The target is a DUF3572 domain-containing protein from Rhodobacterales, and the sequence here may be a single domain of it. Its site is a mostly helical surface mixing nonpolar and polar side chains.

Target sequence: MMNEATAQTIALNVLTWLAGDDDLFAIFMGSSGMSAQELAQRAGEAEVLAAVLDFVTMDDAWVLRWAEETGGAPTAPMEARMALPGGAQVNWT

Starting minibinder, with two helices and 71 residues: DEEDEAKIEFLKIFAEAIERIFKRQFREYAENEEMSEEEKERAMSSLKRQYRMAQERLERLLEKRKKREEQ

Backbone model:
Amino acid sequence: MMNEATAQTIALNVLTWLAGDDDLFAIFMGSSGMSAQELAQRAGEAEVLAAVLDFVTMDDAWVLRWAEETGGAPTAPMEARMALPGGAQVNWT
Amino acid sequence: DEEDEAKIEFLKIFAEAIERIFKRQFREYAENEEMSEEEKERAMSSLKRQYRMAQERLERLLEKRKKREEQ
Repeated sequence: MMNEATAQTIALNVLTWLAGDDDLFAIFMGSSGMSAQELAQRAGEAEVLAAVLDFVTMDDAWVLRWAEETGGAPTAPMEARMALPGGAQVNWT
Repeated sequence: DEEDEAKIEFLKIFAEAIERIFKRQFREYAENEEMSEEEKERAMSSLKRQYRMAQERLERLLEKRKKREEQ
């Protein structure tokens, strides 16, 4: 099981990738309700990093793009989400 | 223009935040007593690679935005 420090690092990598895609970054800001300044100031918070992972994992195509562009493992964003606060609730049952 | 300025400010603040967060995470691995010595070395090496990649990407994004602003 992935530890929280590793999960936070993966989430930061995803956020960095997201920041380089103007269209996706705008969609994330709209859906999360956070401004770019707020995101930068709060990037170390577990809740913000979890929101980044929730966003990117909504669409398999976004996860695959991230993996291709960064060299990361396609399973890493979901594994990271499960290691952050609230991740165990993903099963909903 | 306003969009570019907001992105440049975000990238500058975010780069500083990443450095602070990475240093904290590196320390947390170093102090983790549940991991073997080999596991720590692998995890800390992975963190260093991820940090370097993130900083290089942020530098490129900042440079790209500054060139667009100068036009």

All structures and binding effects described here are computed, and none has been measured. Each variant adds two binder mutations to the parent sequence, the best design up to that point, and is compared with it.

Q: What verdict would you give Phe10 to Trp with Ile21 to Leu?

A: Unfavourable; predicted binding goes down. Phe10 rests among the target's Ala19, Phe25, Ala36, Leu39 and Ala40, while Ile21 meets target Leu12 and Gly44. The variant has no reliable pose. Both replacements are hydrophobic, so shape may be the problem. The parent sequence stays.

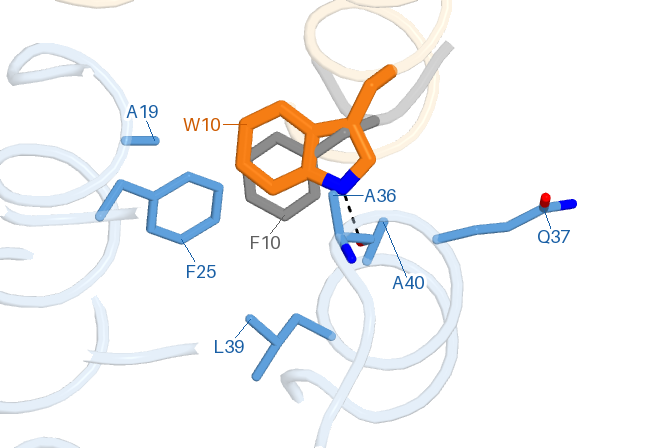
Phe10 to Trp near target Phe25, Leu39 and Ala40, with the old side chain gray, the new one orange and target residues blue. Throughout, dashed lines are the polar contacts of just the one model drawn; a bond that most other predictions lack is treated as absent in the text.

Q: Would Gln25 to Arg with Asn32 to Asp be considered affinity-maturing?

A: No, predicted affinity stays about flat. Gln25 hydrogen-bonds to the target's Gln8, Thr9 and Ala5 backbone, and Arg keeps the last two bonds, apparently doing a similar job. Loop position 32 has no lasting contact either way. Neither mutation is kept.

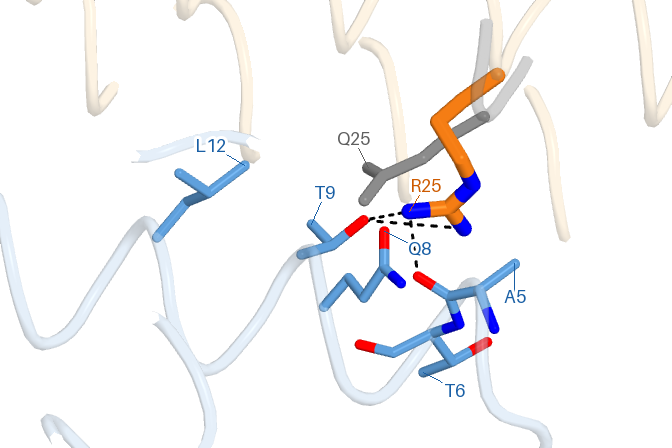
Gln25 to Arg beside target Ala5, Gln8 and Thr9.

Q: Would you expect Gln25 to Leu with Ala54 to Ile to help the binder engage the target?

A: Yes, the prediction is that it helps. Leu25 gives up the hydrogen bonds and lies against target Ala5, while Ile54 presses on target Thr16, which Ala only grazes. Binder Tyr29 moves its hydrogen bonding from target Thr6 to Thr9 and the Ala5 backbone. Added nonpolar contact plausibly outweighs the lost bonds. This becomes the parent sequence.

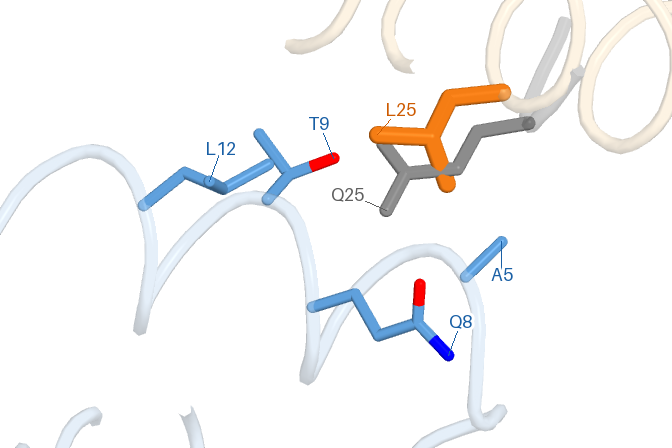
Gln25 to Leu among target Ala5, Gln8, Thr9 and Leu12.

Q: How would you judge Ala6 to Ile with Lys64 to Arg?

A: Favourably; modelled binding goes up. Ile6, like Ala, only brushes the target's Phe25 and Ala36, and position 64 makes no persistent contact before or after. The contacts do not explain the gain. Both mutations are carried forward.

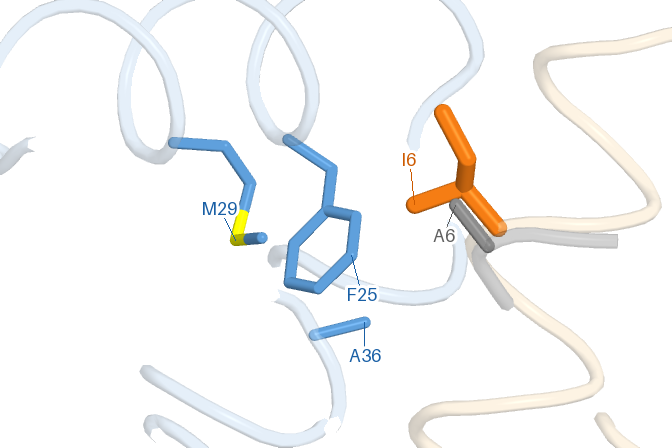
Ala6 to Ile near target Phe25, Met29 and Ala36.

Q: Does Ile6 to Leu with Leu47 to Tyr mature affinity?

A: No, it erodes predicted affinity. Position 6 stays at the fringe, but Tyr47 loses the contact Leu makes with target Thr9, and binder Tyr29 lets go of target Thr6. These losses may outweigh new contacts elsewhere. The parent sequence stands.

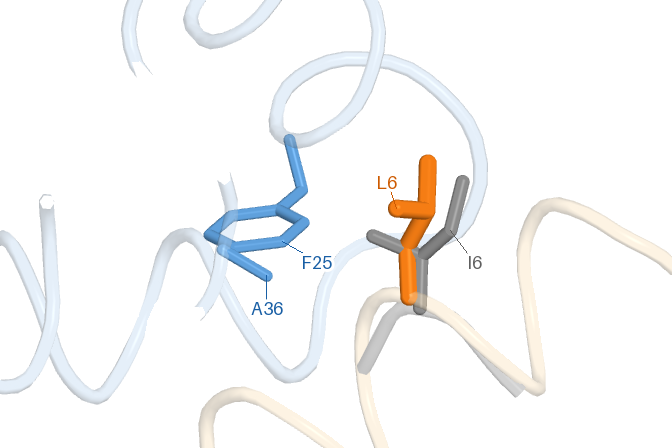
Ile6 to Leu near target Phe25 and Ala36.

Q: Should Ile21 to Lys with Ser46 to Gly help engagement?

A: No, it is predicted to hinder it severely. Ile21 sits against the target's Ala43 and Gly44, and Ser46 skims target Thr9. No dependable pose remains. Lys brings charge to a nonpolar contact and Gly tends to loosen helices, so either could be responsible. Both are dropped.

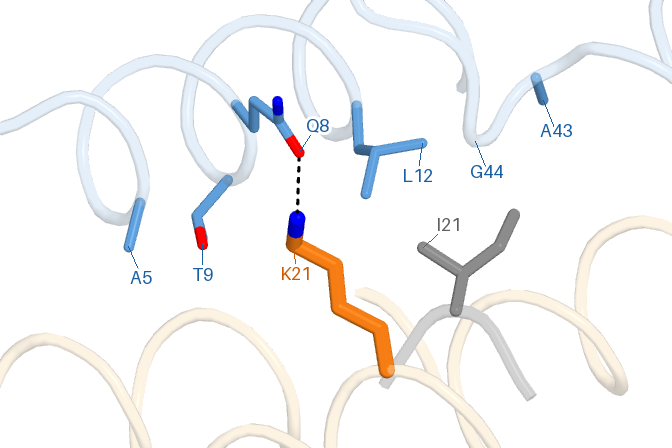
Ile21 to Lys near target Leu12, Ala43 and Gly44.

Q: What is your verdict on Arg24 to Trp with Ile54 to Leu?

A: Strongly unfavourable; computed binding falls sharply. Arg24 hydrogen-bonds to the target's Gln8 and Gly44 backbone, and Ile54 covers target Thr16. The variant cannot be placed with confidence. Trp lacks Arg's flexible polar reach, and Leu branches differently from Ile, so either might spoil the fit. Neither is kept.

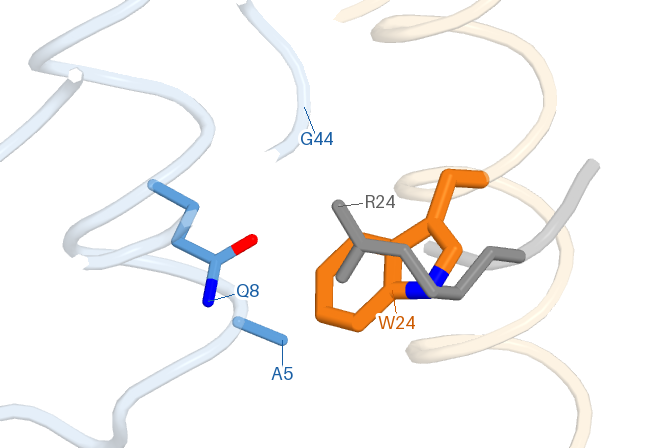
Arg24 to Trp beside target Ala5, Gln8 and Gly44.

Q: Would you call Ile18 to Leu with Met35 to Gln affinity-maturing?

A: No, modelled affinity hardly moves. Leu18 makes fuller contact with target Leu12, and Gln35, in the loop, turns a glancing touch into a hydrogen bond with target Thr6. Losses elsewhere, including binder Lys7 against target Phe25, may cancel these gains. The parent sequence is unchanged.

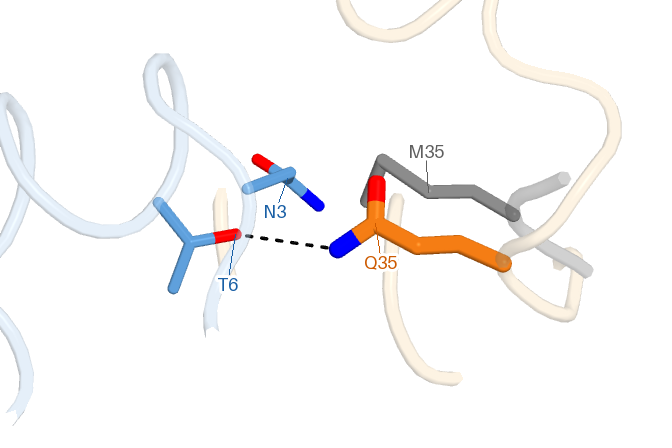
Met35 to Gln near target Asn3 and Thr6.

Q: Would Ile13 to Asn with Leu47 to Gln help the binder engage?

A: No, engagement is predicted to suffer greatly. Ile13 leans on the target's Gln37 and Ala40, whereas Asn hardly reaches Ala40. Gln47 likewise keeps only a trace of Leu's contact with target Thr9. Polar amides seem poor substitutes for this hydrophobic packing, and both are discarded.

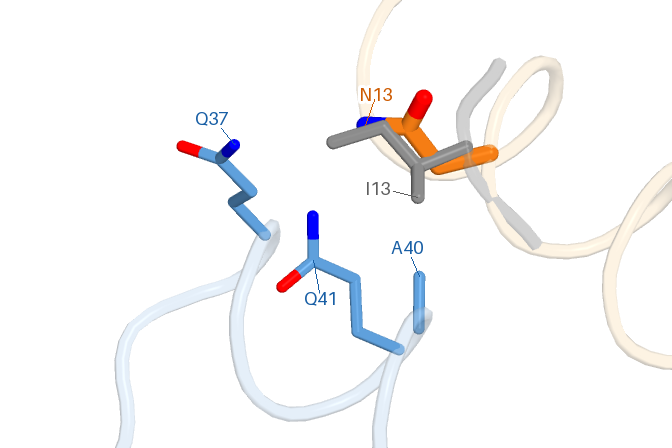
Ile13 to Asn beside target Gln37, Ala40 and Gln41.

Q: How would you rate Phe14 to Leu with Leu25 to Phe?

A: Very unfavourably; predicted binding drops steeply. Phe14 spans the target's Leu12, Leu15 and Ala43, and Leu25 meets target Ala5. The variant finds no trustworthy pose, perhaps because one position is underfilled or the other crowded. The parent sequence stays.

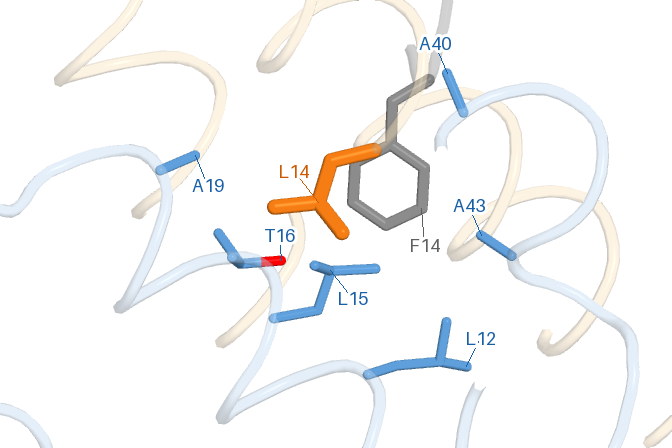
Phe14 to Leu among target Leu12, Leu15, Thr16 and Ala43.

Q: Is Leu25 to Ala with Arg64 to Lys an affinity-maturing change?

A: No, it badly erodes computed affinity. Ala25 still touches target Ala5, and position 64 remains without steady contact. The pose shifts, however, pulling binder Ile21 off the target's Ala43 and Gly44. Leu's bulk may help seat the helix, though reversing the earlier mutation at 64 could also matter. Both are dropped.

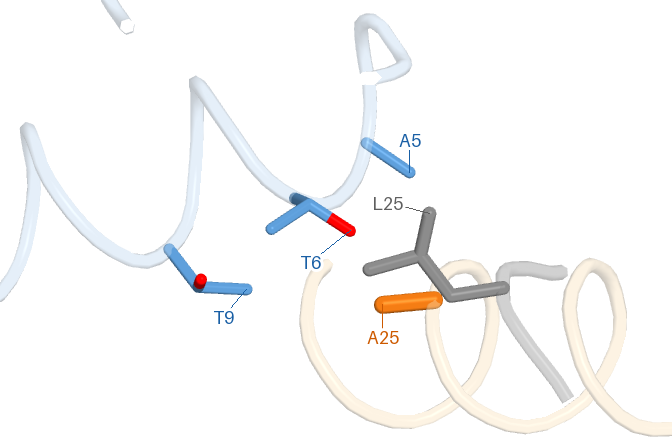
Leu25 to Ala near target Ala5, Thr6 and Thr9.

Q: Do you expect Leu11 to Phe with Leu25 to Phe to aid engagement?

A: No, the prediction is that it hinders. Phe11 gains firmer contact with target Ala19, while Phe25 on the binder leaves target Ala5 for Gln8 and Leu12. Binder Glu3 also approaches the like-charged target Asp22, a possible cost. Neither mutation is kept. Since a ring at 25 still allows a pose here, Phe14 to Leu probably contributes to the larger loss seen earlier.

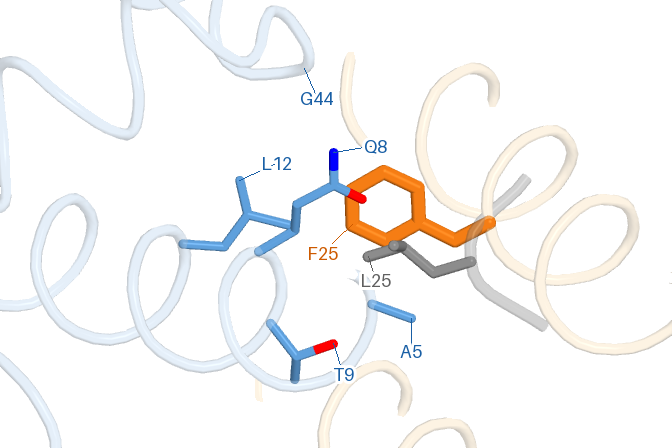
Leu25 to Phe among target Ala5, Gln8 and Leu12.

Q: What verdict fits Phe10 to Ile with Glu28 to Leu?

A: Strongly unfavourable; modelled binding plunges, and no convincing pose emerges. Glu28 scarcely reaches target Ala5, whereas Phe10 contacts the target's Leu15, Ala19, Phe25, Leu39 and Ala40. The likelier cause is that Ile cannot fill the ring's space. The parent sequence stands.

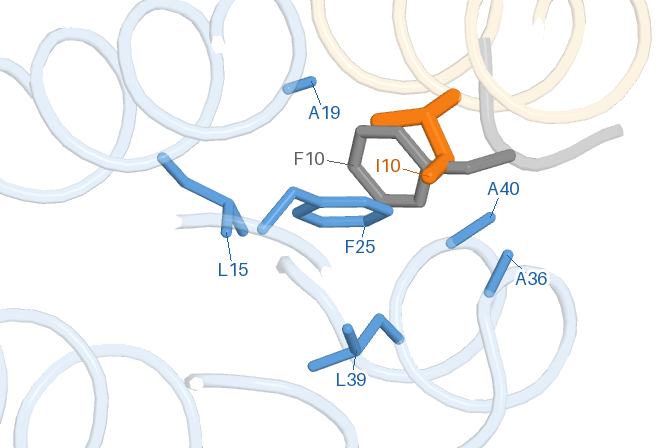
Phe10 to Ile among target Leu15, Phe25, Leu39 and Ala40.

Q: Would Phe10 to Ile with Ile13 to Lys mature affinity?

A: No, predicted affinity erodes severely, again without a reliable pose. The repeat strengthens suspicion of Ile10, although Lys13 also puts a charge where Ile packs against the target's Gln37 and Ala40. Both are discarded.

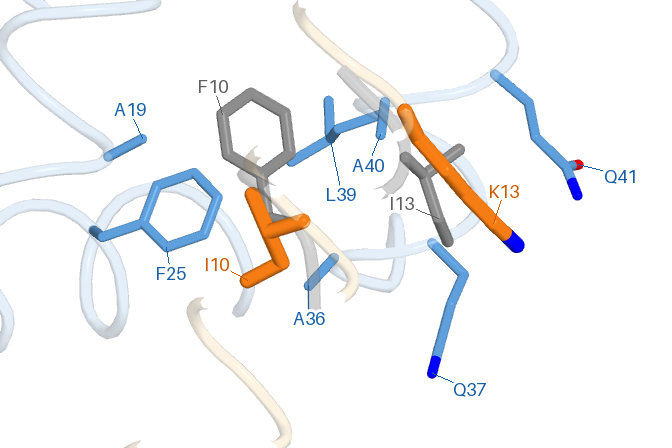
Phe10 to Ile and Ile13 to Lys near target Phe25, Gln37 and Ala40.

Q: Should Phe10 to Tyr with Gln50 to Lys help the binder engage?

A: No, it is predicted to hinder greatly. The binder adopts a different pose, with Tyr10 out of the pocket and against target Leu12. Position 50 exchanges hydrogen bonds to the target's Thr9 and Asn13 backbone for contacts with Ala40 and Gln41. The nonpolar pocket may reject a hydroxyl, or Lys may disturb the second helix's placement. Neither is kept.

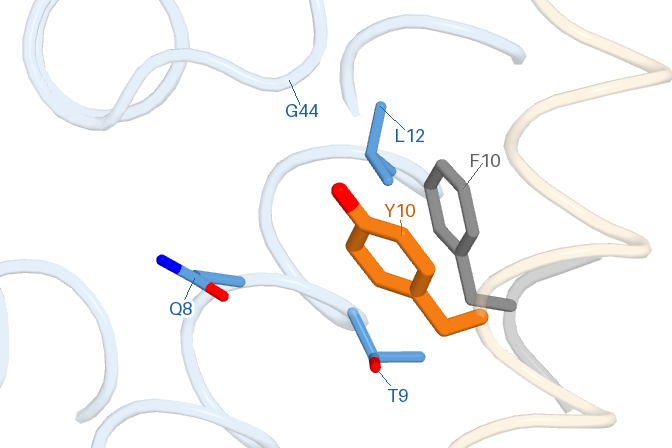
Phe10 to Tyr near target Gln8, Thr9, Leu12 and Gly44.

Q: How would you judge Arg57 to Ala with Leu58 to Ile?

A: Favourably; computed binding rises. Position 57 loses its contact with target Gly20, and both new residues merely graze target Thr16. Elsewhere, binder Phe14, Ile18 and Phe22 gain contact with target Thr16, Leu12 and Thr9, respectively. The benefit may be indirect, through better seating of the first helix. This becomes the parent sequence.

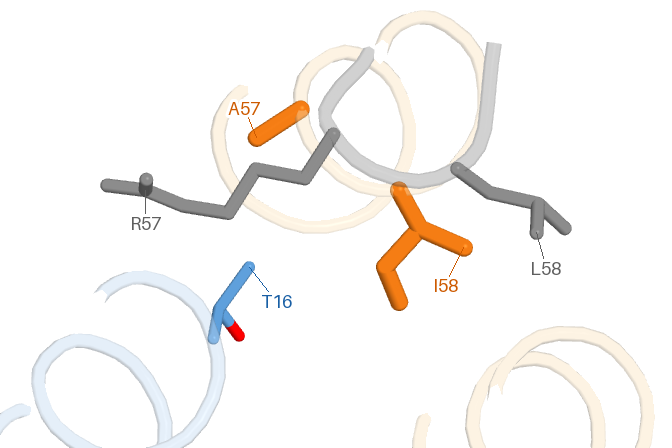
Arg57 to Ala and Leu58 to Ile near target Thr16.

Q: Would Glu3 to Tyr with Lys7 to Met count as affinity-maturing?

A: Yes, it matures predicted affinity. Tyr3 lies against target Asp22, where Glu has no stable contact. Met7 gives up Lys's salt bridge to that Asp but keeps target Phe25 and adds Ala19. Broader packing and removal of an acid near Asp22 may together repay the lost bridge. Both are carried forward.

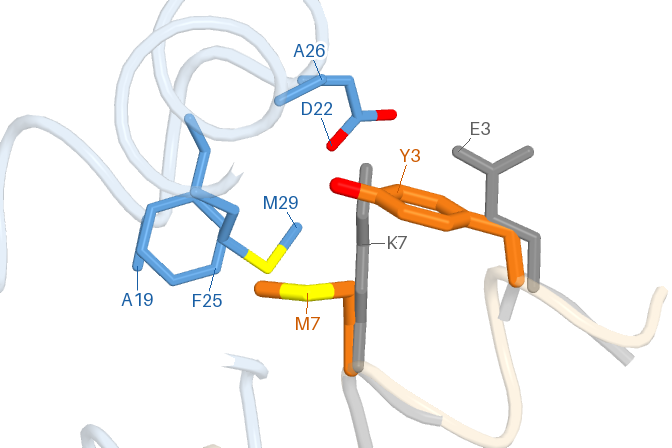
Lys7 to Met and Glu3 to Tyr near target Ala19, Asp22 and Phe25.

Q: Would you expect Arg52 to Lys with Glu69 to Ala to help engagement?

A: No, modelled engagement seems about the same. Neither position holds a contact with the target before or after, which fits the flat result. The parent sequence stays.

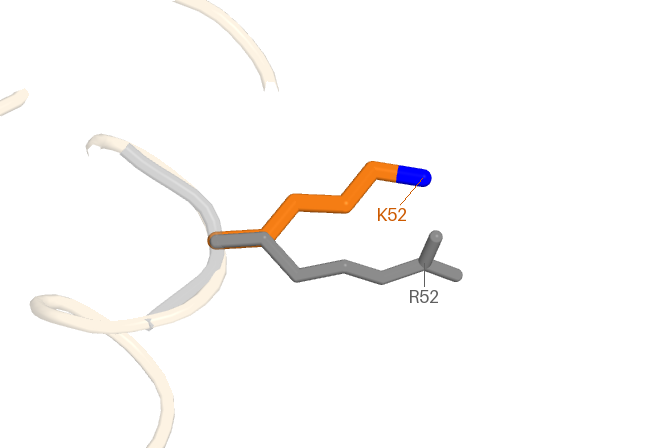
Arg52 to Lys, with no target residue close enough to be drawn.

The best design is the one completed by Glu3 to Tyr and Lys7 to Met. It also carries Ile6, Leu25, Ile54, Ala57, Ile58 and Arg64, has a confidently modelled interface, and is predicted to bind far better than the start.

Final sequence: DEYDEIMIEFLKIFAEAIERIFKRLFREYAENEEMSEEEKERAMSSLKRQYRMIQEAIERLLERRKKREEQ

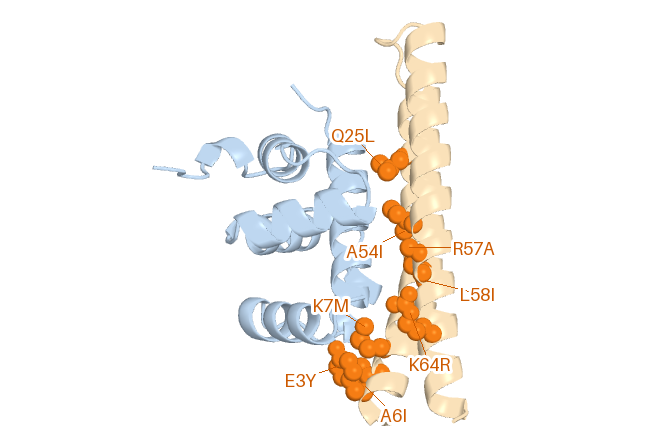
The whole final complex, with the target pale blue, the binder pale orange and side chains that differ from the start as orange spheres.

Because mutations come in pairs, preferences at single positions are inferences. The predictions favour a hydrophobic face on the binder's first helix: Phe10 in the pocket around the target's Phe25, Leu39 and Ala40, Phe14 over target Leu12, Leu15 and Thr16, and Ile13 and Ile21 alongside. They also favour binder Met7 and Tyr3 near target Ala19 and Asp22, the medium-sized Leu25 at target Ala5, and Ile54 on the second helix against target Leu12 and Asn13.

Polar binder residues border this face, with Arg24 and Tyr29 hydrogen-bonding to target Gln8 and Asn3, and Arg65 forming a salt bridge with target Asp22. The predictions argue against replacing either central Phe, putting polar or charged residues at 13 or 21, using Ala or Phe at 25, or surrendering Leu47. Above all, they favour nonpolar side chains of closely matched size and shape, even at the cost of some hydrogen bonds or a salt bridge.